User: The target is a carrier domain-containing protein from Dictyobacter.

Target sequence: MDRAQVYTQLKDYFTYRVLDGIDEEIDEYTPLLDWGFINSLEIAHLVAFIHETYGLDVPPDKMVPAVFQNLHTITNMVMEISPLTV

Starting nanobody: QVQLVESGGGVVQPGRSLRLSCAASGSSFTLLAMGWYRQAPGKQRELVASIQVETGATNYADSVKGRFTISRDNSKNTMYLQMNSLKPEDTAVYYCYAAVSFLNSLGRLKYRVYWGQGTQVTVSS

Folding the sequences together gives this model.
């Protein structure tokens, strides 16, 4: 699993499924949660997307606001819970 | 368009309090969140506090937790930052922001953030 590919897939998810077309001002560090661009319902949908796409379950200790703040932290969490590839 | 007007900054001694306010005006938008960033000379702009409109959920920088409180009044378009126990390291220009959604001329939902002009807070003896 490639971090750049995961980032791109997550960005596409937010762009097309969550925000119904966004201004091109979203970047990796846009504070999606603090700015209200996503809410707790969108987080639940994102967790389901991660399961469906990667076969991963987000553990309870990762279900905190700091992890879902922006695409950078969400991508890092997905990579962190993934099995290592050697 | 959205316009933001900050007020309440100034010069105070350490240990004292200030209350900043930020009023948002404009039409044809939905307010999603408001909050404050600050920027000290030679440093990057950093989050101080935010509040989400729909839920009332707040977030604070670790350096201000327990000392600063963000709130909105029930009129929905003015927010406040109560800053207690001020320290010299709180010295900065404080910028309010408003994150909004709106429908463009094609009926598509767009998202945007607006910034105030900034208000100086100086904490010194």
């Amino acid at each position: 699993m490639d971090r750049a590919q995961v980032y791109t897939q997550l960005k596409d998810y937010f762009t097309y499924r969550v925000l119904d077309g966004i201004d091109e001002e979203i970047d990796e560090y846009t504070p999606l949660l603090d700015w209200g661009f996503i809410n707790s319902l969108e987080i639940a949908h994102l967790v389901a997307f991660i399961h469906e796409t990667y076969g991963l379950d987000v553990p309870p200790d990762k279900m905190v606001p700091a992890v879902f703040q922006n695409l950078h932290t969400i991508t890092n969490m997905v990579m962190e819970i993934s099995p290592l590839t050697v | 368009q959205v316009q933001l007007v900050e007020s309440g900054g100034g010069v105070v001694q350490p240990g004292r309090s200030l209350r900043l306010s930020c009023a948002a005006s404009g039409s044809s938008f939905t307010l999603l969140a408001m909050g404050w960033y600050r920027q000290a000379p030679g440093k990057q702009r950093e989050l101080v506090a935010s509040i989400q409109v729909e839920t009332g959920a707040t977030n604070y920088a670790d350096s201000v937790k327990g000392r600063f409180t963000i709130s909105r009044d029930n009129s929905k378009n003015t927010m406040y930052l109560q800053m207690n126990s001020l320290k010299p390291e709180d010295t900065a220009v404080y910028y309010c922001y408003a994150a909004v959604s709106f429908l463009n001329s094609l009926g598509r939902l767009k998202y945007r953030v607006y910034w105030g002009q900034g208000t100086q807070v100086t904490v010194s003896s």

Advisor: All structures and effects here are computed predictions, judged at the binding interface rather than measured.

User: Numbering each chain sequentially, the first candidate is p.Val53Thr in the binder's CDR2, where valine makes no steady target contact. What happens?

Advisor: Predicted affinity is essentially unchanged, so the starting design remains the template. Threonine makes no steady contact either, which probably explains the tolerance, although binder Arg112 loses its salt bridge to target Asp23.

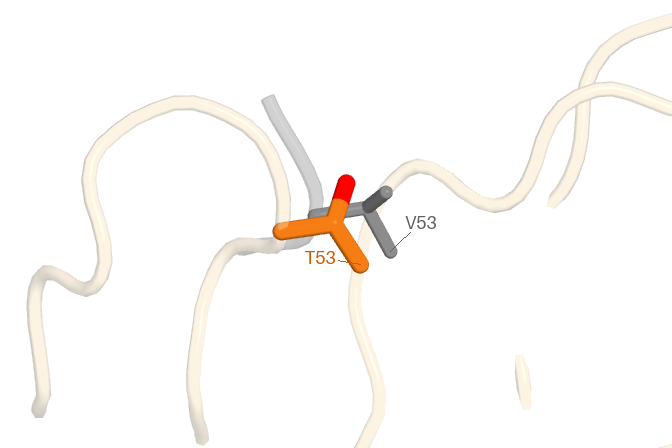
The site of p.Val53Thr, with the old side chain gray and the new orange; target residues, blue in close-ups, are too distant to appear. These views use one predicted model apiece and draw its polar contacts as dashes; the discussion ignores those that don't recur across predictions.

User: What about p.Tyr111Ile in CDR3? The tyrosine rests against target Leu19, Ile22 and Phe37.

Advisor: Predicted binding is far weaker, and the edit is dropped. No reliable pose emerges. A shorter, branched side chain may be unable to span this hydrophobic patch.

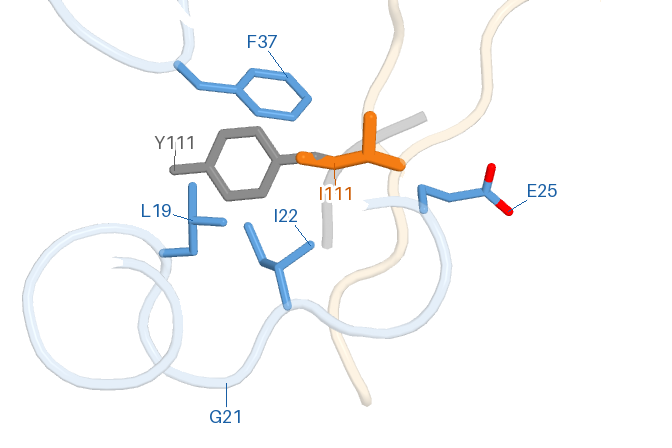
The edit p.Tyr111Ile beside target Leu19, Ile22 and Phe37.

User: Next come p.Ser50Arg in CDR2, and p.Leu109Trp and p.Arg112His in CDR3. Ser50 touches target Asp34, Leu109 grazes target Leu19 through Gly21, and Arg112 pairs with target Asp23.

Advisor: The predicted effect is strongly negative, so the template stays. The binder cannot be placed confidently. Added bulk or a lost charge pair could be responsible, but the edits cannot be separated.

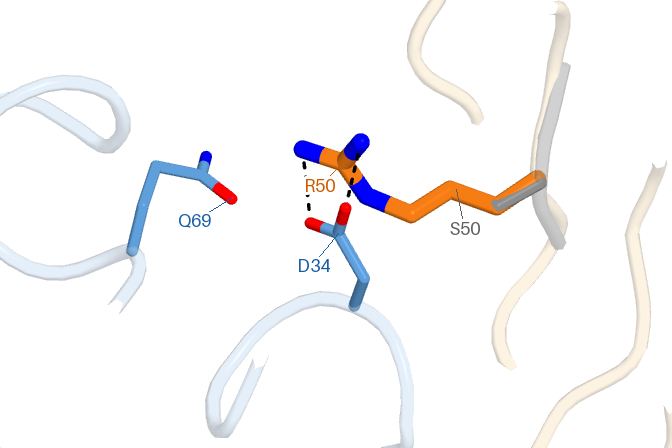
The edit p.Ser50Arg with target Asp34 and Gln69.

User: Binder Val113, in CDR3, lies against target Trp35. What does p.Val113Asn do?

Advisor: Predicted affinity decreases sharply, and valine stays. The pose is uncertain, but a polar amide is plausibly a poor partner for the indole's hydrophobic surface.

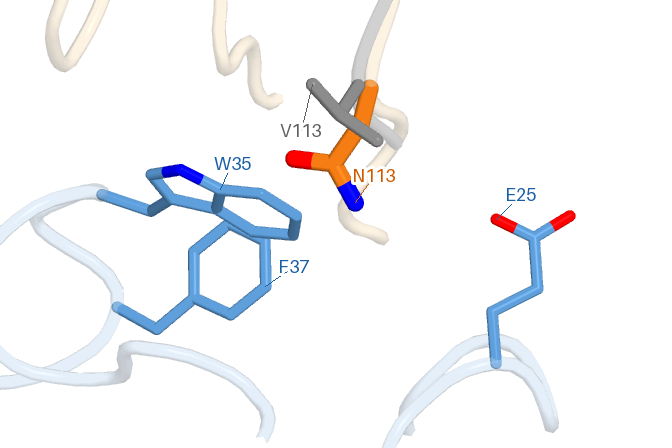
The edit p.Val113Asn, overlaid on the template's pose, near target Glu25, Trp35 and Phe37.

User: Ala99 in CDR3 also touches target Trp35. How does p.Ala99Asp fare?

Advisor: By the model, this candidate is far less likely to bind, and it is set aside. It has no dependable pose. Burying a charge beside tryptophan would probably be costly.

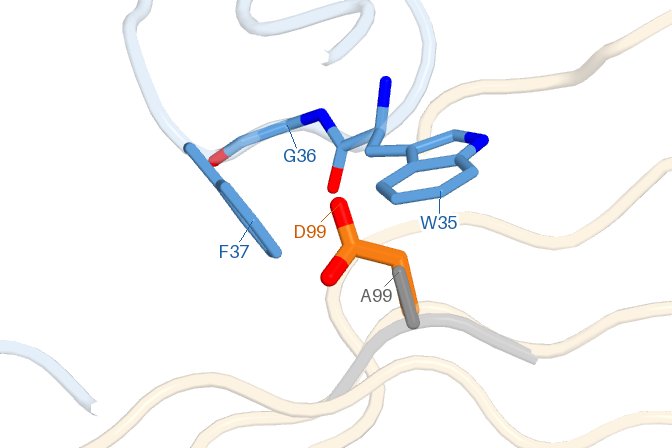
The edit p.Ala99Asp, overlaid on the template's pose, near target Trp35, Gly36 and Phe37.

User: And p.Ala99Phe, at that same contact with target Trp35?

Advisor: Predicted binding is much weaker, so alanine stays. Again the pose is unresolved. Since both a charged and a hydrophobic replacement do badly, space may be the shared constraint.

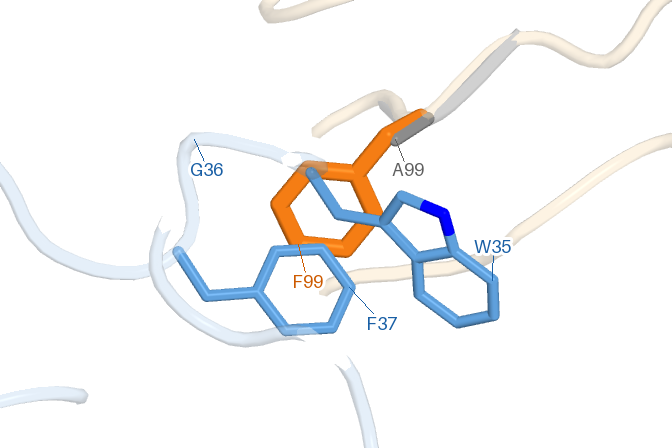
The edit p.Ala99Phe, overlaid on the template's pose, near target Trp35, Gly36 and Phe37.

User: What about p.Val100Tyr in CDR3, where valine has no steady target contact?

Advisor: Predicted affinity increases, and this becomes the template. Tyr100 only brushes target Phe37, while binder Asn59 stops resting against target Asp34. These contacts do not explain the gain; an effect on loop shape is possible.

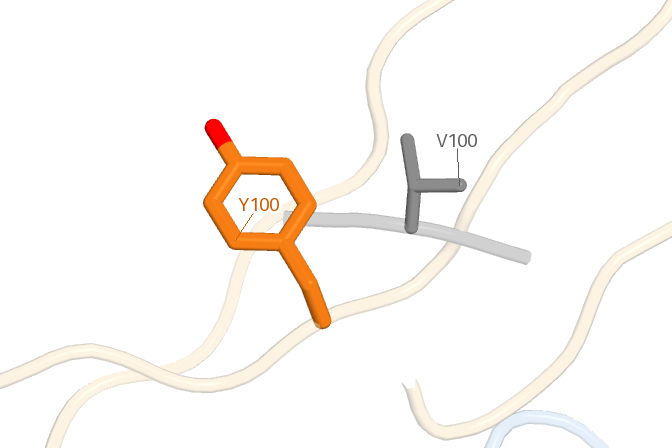
The edit p.Val100Tyr, with no target residue close enough to draw.

User: Binder Val113 now touches target Glu25 and Trp35. What follows from p.Val113Met?

Advisor: The predicted effect is strongly negative, and the edit is discarded. No trustworthy pose remains. Methionine is also hydrophobic, so valine's compact shape probably matters.

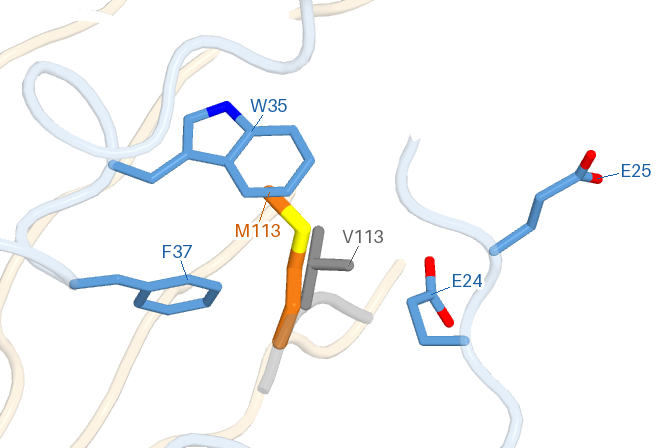
The edit p.Val113Met among target Glu24, Glu25, Trp35 and Phe37.

User: And p.Val113His, replacing the same contacts with target Glu25 and Trp35?

Advisor: Modelled binding is far weaker, so the template keeps valine. Histidine still meets target Trp35 but loses Glu25. Together with asparagine and methionine, this suggests a site suited to a small, branched, nonpolar side chain.

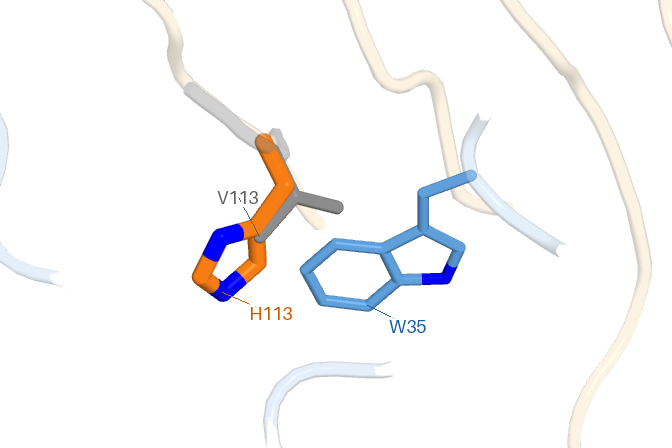
The edit p.Val113His beside target Trp35, with the template overlaid on the new pose.

User: Consider p.Gln52Trp, p.Tyr111Leu and p.Val113Leu together. Gln52, in CDR2, hydrogen-bonds to the backbone of target Leu33 and Asp34. Tyr111 now touches target Val18, Phe37 and Glu42, hydrogen-bonds to Asn39 and Glu42, and pairs backbones with Val18. Val113 meets target Glu25 and Trp35.

Advisor: Predicted affinity decreases greatly, and none is kept. Without a reliable pose, blame is hard to assign, though losing the amide and hydroxyl could cost hydrogen bonds.

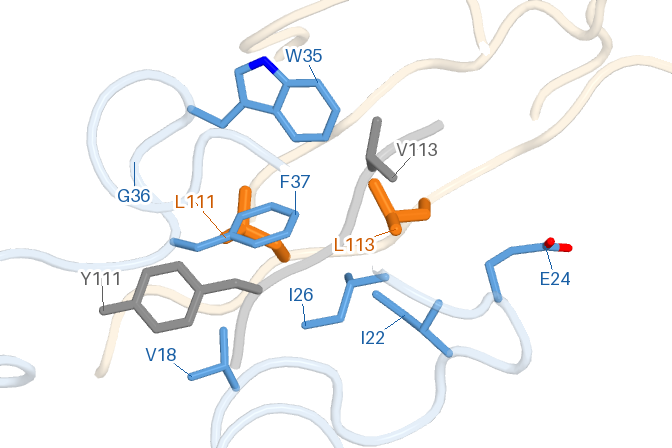
The edits p.Tyr111Leu and p.Val113Leu near target Val18, Ile22, Trp35 and Phe37.

User: What about p.Gln52Val, p.Tyr97Glu and p.Tyr111Phe? Binder Gln52 and Tyr111 have those same contacts, and Tyr97 in CDR3 touches and hydrogen-bonds to target Trp35.

Advisor: This candidate is much less likely to bind, by the model, so the template stands. Its placement is uncertain. A new negative charge near an acidic target surface may hurt, but all three edits alter hydrogen-bonding groups.

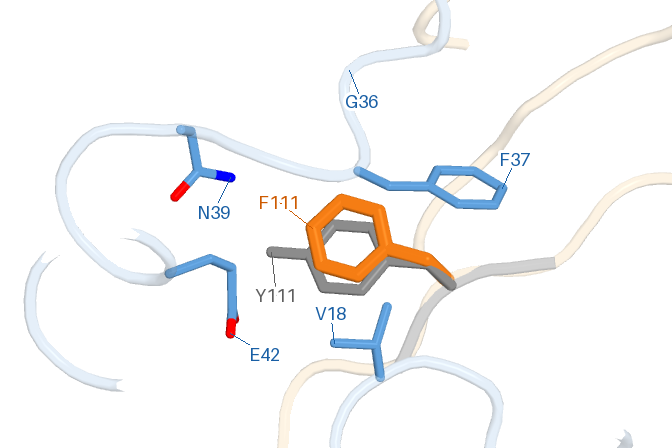
The edit p.Tyr111Phe, overlaid on the template's pose, near target Val18, Phe37, Asn39 and Glu42.

User: Another candidate edits binder Gln52 and Tyr111 again, combining p.Gln52Lys, p.Asn104Asp and p.Tyr111Arg. Asn104, in CDR3, hydrogen-bonds to target Asp20.

Advisor: The predicted effect is about neutral, leaving the template unchanged. Lys52 bonds to the backbone of target Leu33 and touches Asp34. Arg111 lies against target Leu19 and Phe37, bonding to the latter's backbone. Asp104 has no steady contact, and binder Ala99 loses target Phe37. The long, positive side chains may offset these losses.

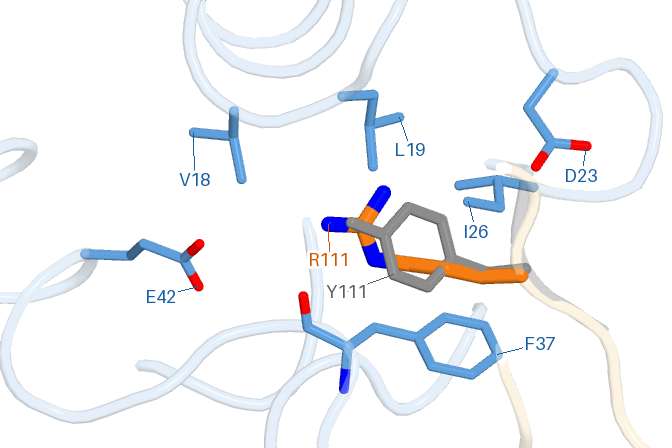
The edit p.Tyr111Arg near target Leu19 and Phe37, with the template overlaid on the new pose.

User: Phe102 in CDR3 only grazes target Asp20. What does p.Phe102Tyr do?

Advisor: Predicted binding is stronger, making this the template. Tyr102 hydrogen-bonds to target Asp20, binder Asn104 settles against that same residue, and binder Arg112 gains a salt bridge to target Glu25. The added hydroxyl probably anchors the loop by giving the carboxylate a donor.

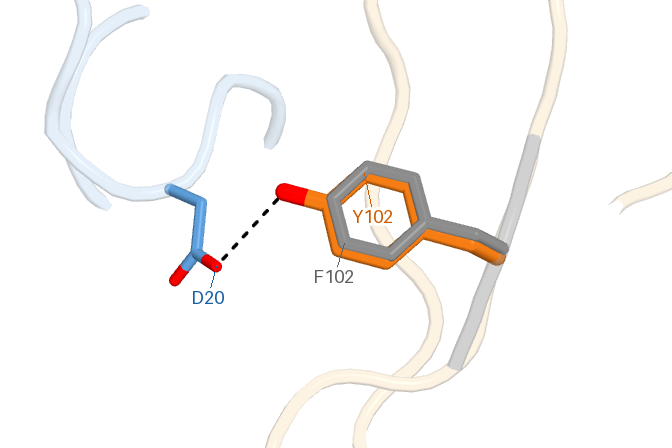
The edit p.Phe102Tyr beside target Asp20.

User: How about p.Tyr111Lys alone? The tyrosine still engages target Val18, Phe37, Asn39 and Glu42.

Advisor: Predicted affinity decreases, and the template stays. In a shifted pose, lysine forms a salt bridge with target Glu42, touches Ile22 and Phe37, and bonds to the backbones of Gly21, Asp23 and Phe37. Binder Tyr102 and Asn104 lose their hydrogen bonds to target Asp20, which may outweigh those gains.

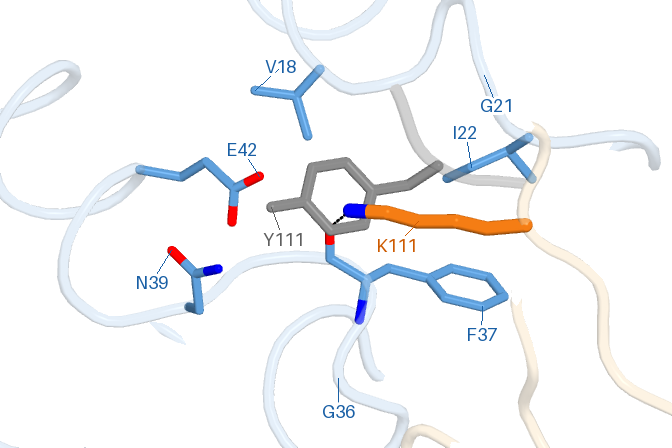
The edit p.Tyr111Lys among target Gly21, Ile22, Phe37 and Glu42.

User: Next is p.Lys110Tyr in CDR3. The lysine hydrogen-bonds to the backbone of target Tyr16 and Arg17, and touches Arg17 and Asp20.

Advisor: The predicted effect is strongly negative, so lysine stays. Tyrosine merely skims target Ile22 and Asp23, the pose moves, and binder Tyr102 and Asn104 lose their bonds to target Asp20. Lysine's amine likely secures the loop by capping carbonyls at a target helix end.

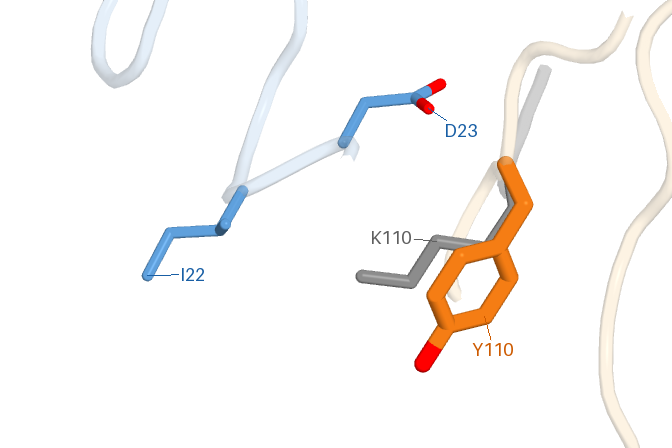
The edit p.Lys110Tyr near target Ile22 and Asp23, with the template overlaid on the new pose.

User: And p.Tyr111Phe alone, where tyrosine touches target Val18 and Phe37 and hydrogen-bonds to Asn39 and Glu42?

Advisor: Binding is predicted to be weaker, and the edit is dropped. The binder shifts, with Phe111 against target Leu19 and Phe37 and its backbone bonded to Asp23. Binder Tyr102 and Asn104 again lose their bonds to target Asp20. In this template, the hydroxyl seems to help hold the pose.

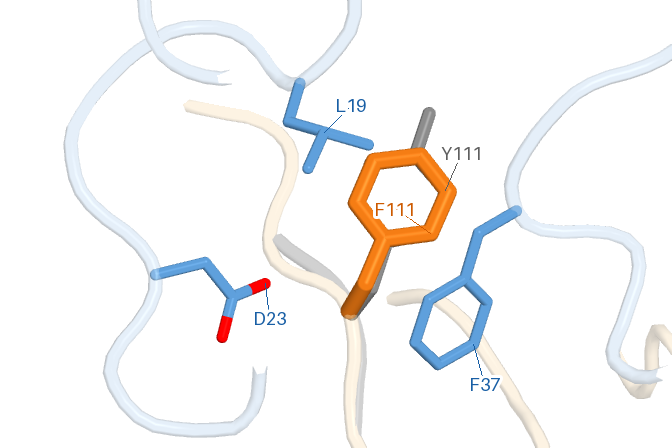
The edit p.Tyr111Phe near target Leu19, Asp23 and Phe37, with the template overlaid on the new pose.

User: What of p.Leu32Tyr, p.Ala99Trp and p.Lys110Arg? Leu32, in CDR1, touches target Gly36; Ala99 meets target Trp35 and Phe37; Lys110 engages target Tyr16, Arg17 and Asp20.

Advisor: Predicted affinity decreases steeply, and none carries forward. No convincing pose appears. Crowding by Trp99 would fit the earlier replacements there, though the other edits may contribute.

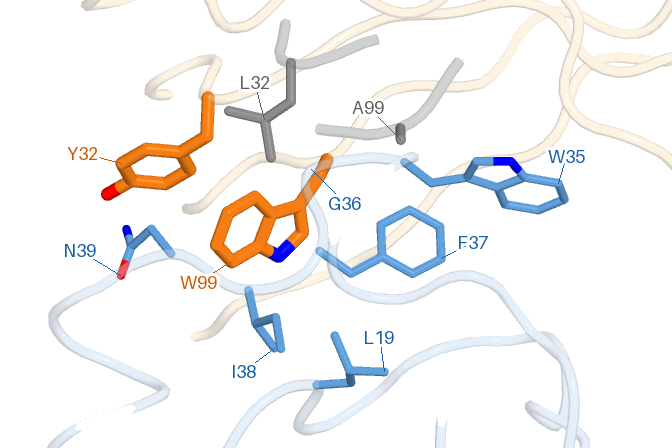
The edits p.Ala99Trp and p.Leu32Tyr near target Trp35, Gly36 and Phe37.

User: What of p.Ser50His, p.Tyr97Val and p.Tyr111Lys? Ser50 now has no steady contact, Tyr97 touches target Trp35, and Tyr111 engages target Val18, Phe37, Asn39 and Glu42.

Advisor: The predicted effect is positive, and all three enter the template. His50 nestles against target Pro31, Asp34 and Trp35 and hydrogen-bonds to Trp35, which binder Val97 only brushes. Lys111 keeps the backbone pairing with target Val18, touches Val18 and Phe37, and bonds to Gly36's backbone.

Binder framework Leu47 gains target Pro31 and Trp35, while binder Trp115 leaves Trp35. Since Lys111 alone was unfavorable, repacking around target Trp35 may account for the gain, but no single edit can be credited.

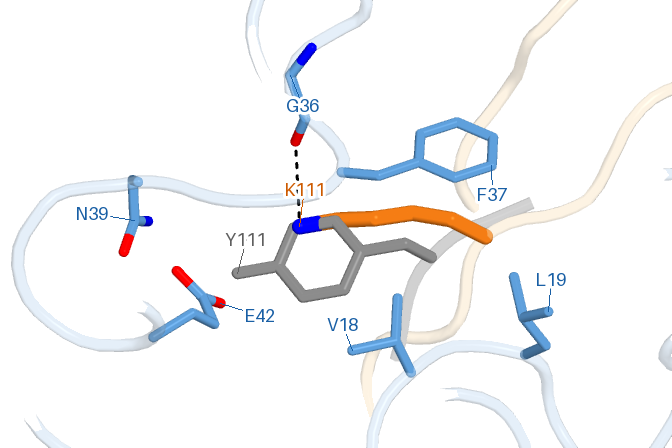
The edit p.Tyr111Lys among target Val18, Gly36 and Phe37.

User: Which design is best overall, and what does this target want?

Advisor: The best carries p.Ser50His, p.Tyr97Val, p.Val100Tyr, p.Phe102Tyr and p.Tyr111Lys. Its predicted binding is far stronger than the starting design's, with moderate confidence in the interface.

Final sequence: QVQLVESGGGVVQPGRSLRLSCAASGSSFTLLAMGWYRQAPGKQRELVAHIQVETGATNYADSVKGRFTISRDNSKNTMYLQMNSLKPEDTAVYYCVAAYSYLNSLGRLKKRVYWGQGTQVTVSS

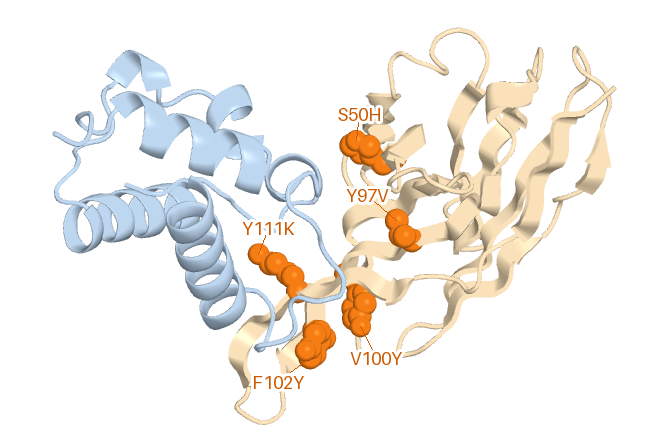
The final complex, with the target pale blue, the binder pale orange and side chains that differ from the start as orange spheres.

The predictions favor enclosing target Trp35 and Phe37 with compact nonpolar residues, particularly binder Ala99 and Val113, supported by Leu32, Ala33 and Leu47. Binder His50, Val97 and Lys111 are favored as a set, and Tyr100 helps for unclear reasons.

They also favor hydrogen-bond donors and positive charges along CDR3: Tyr102 and Asn104 for target Asp20, Lys110 for the backbone of target Tyr16 and Arg17, and Arg112 for target Glu25. Binder position 111 appears to prefer a long side chain with a polar tip, depending on the surrounding edits.

The changes to avoid in the binder, by these predictions, are bulk or charge at 99, longer or polar side chains at 113, purely hydrophobic ones at 111, and tyrosine at 110. New contacts seem a poor trade when they pull CDR3 away from target Asp20.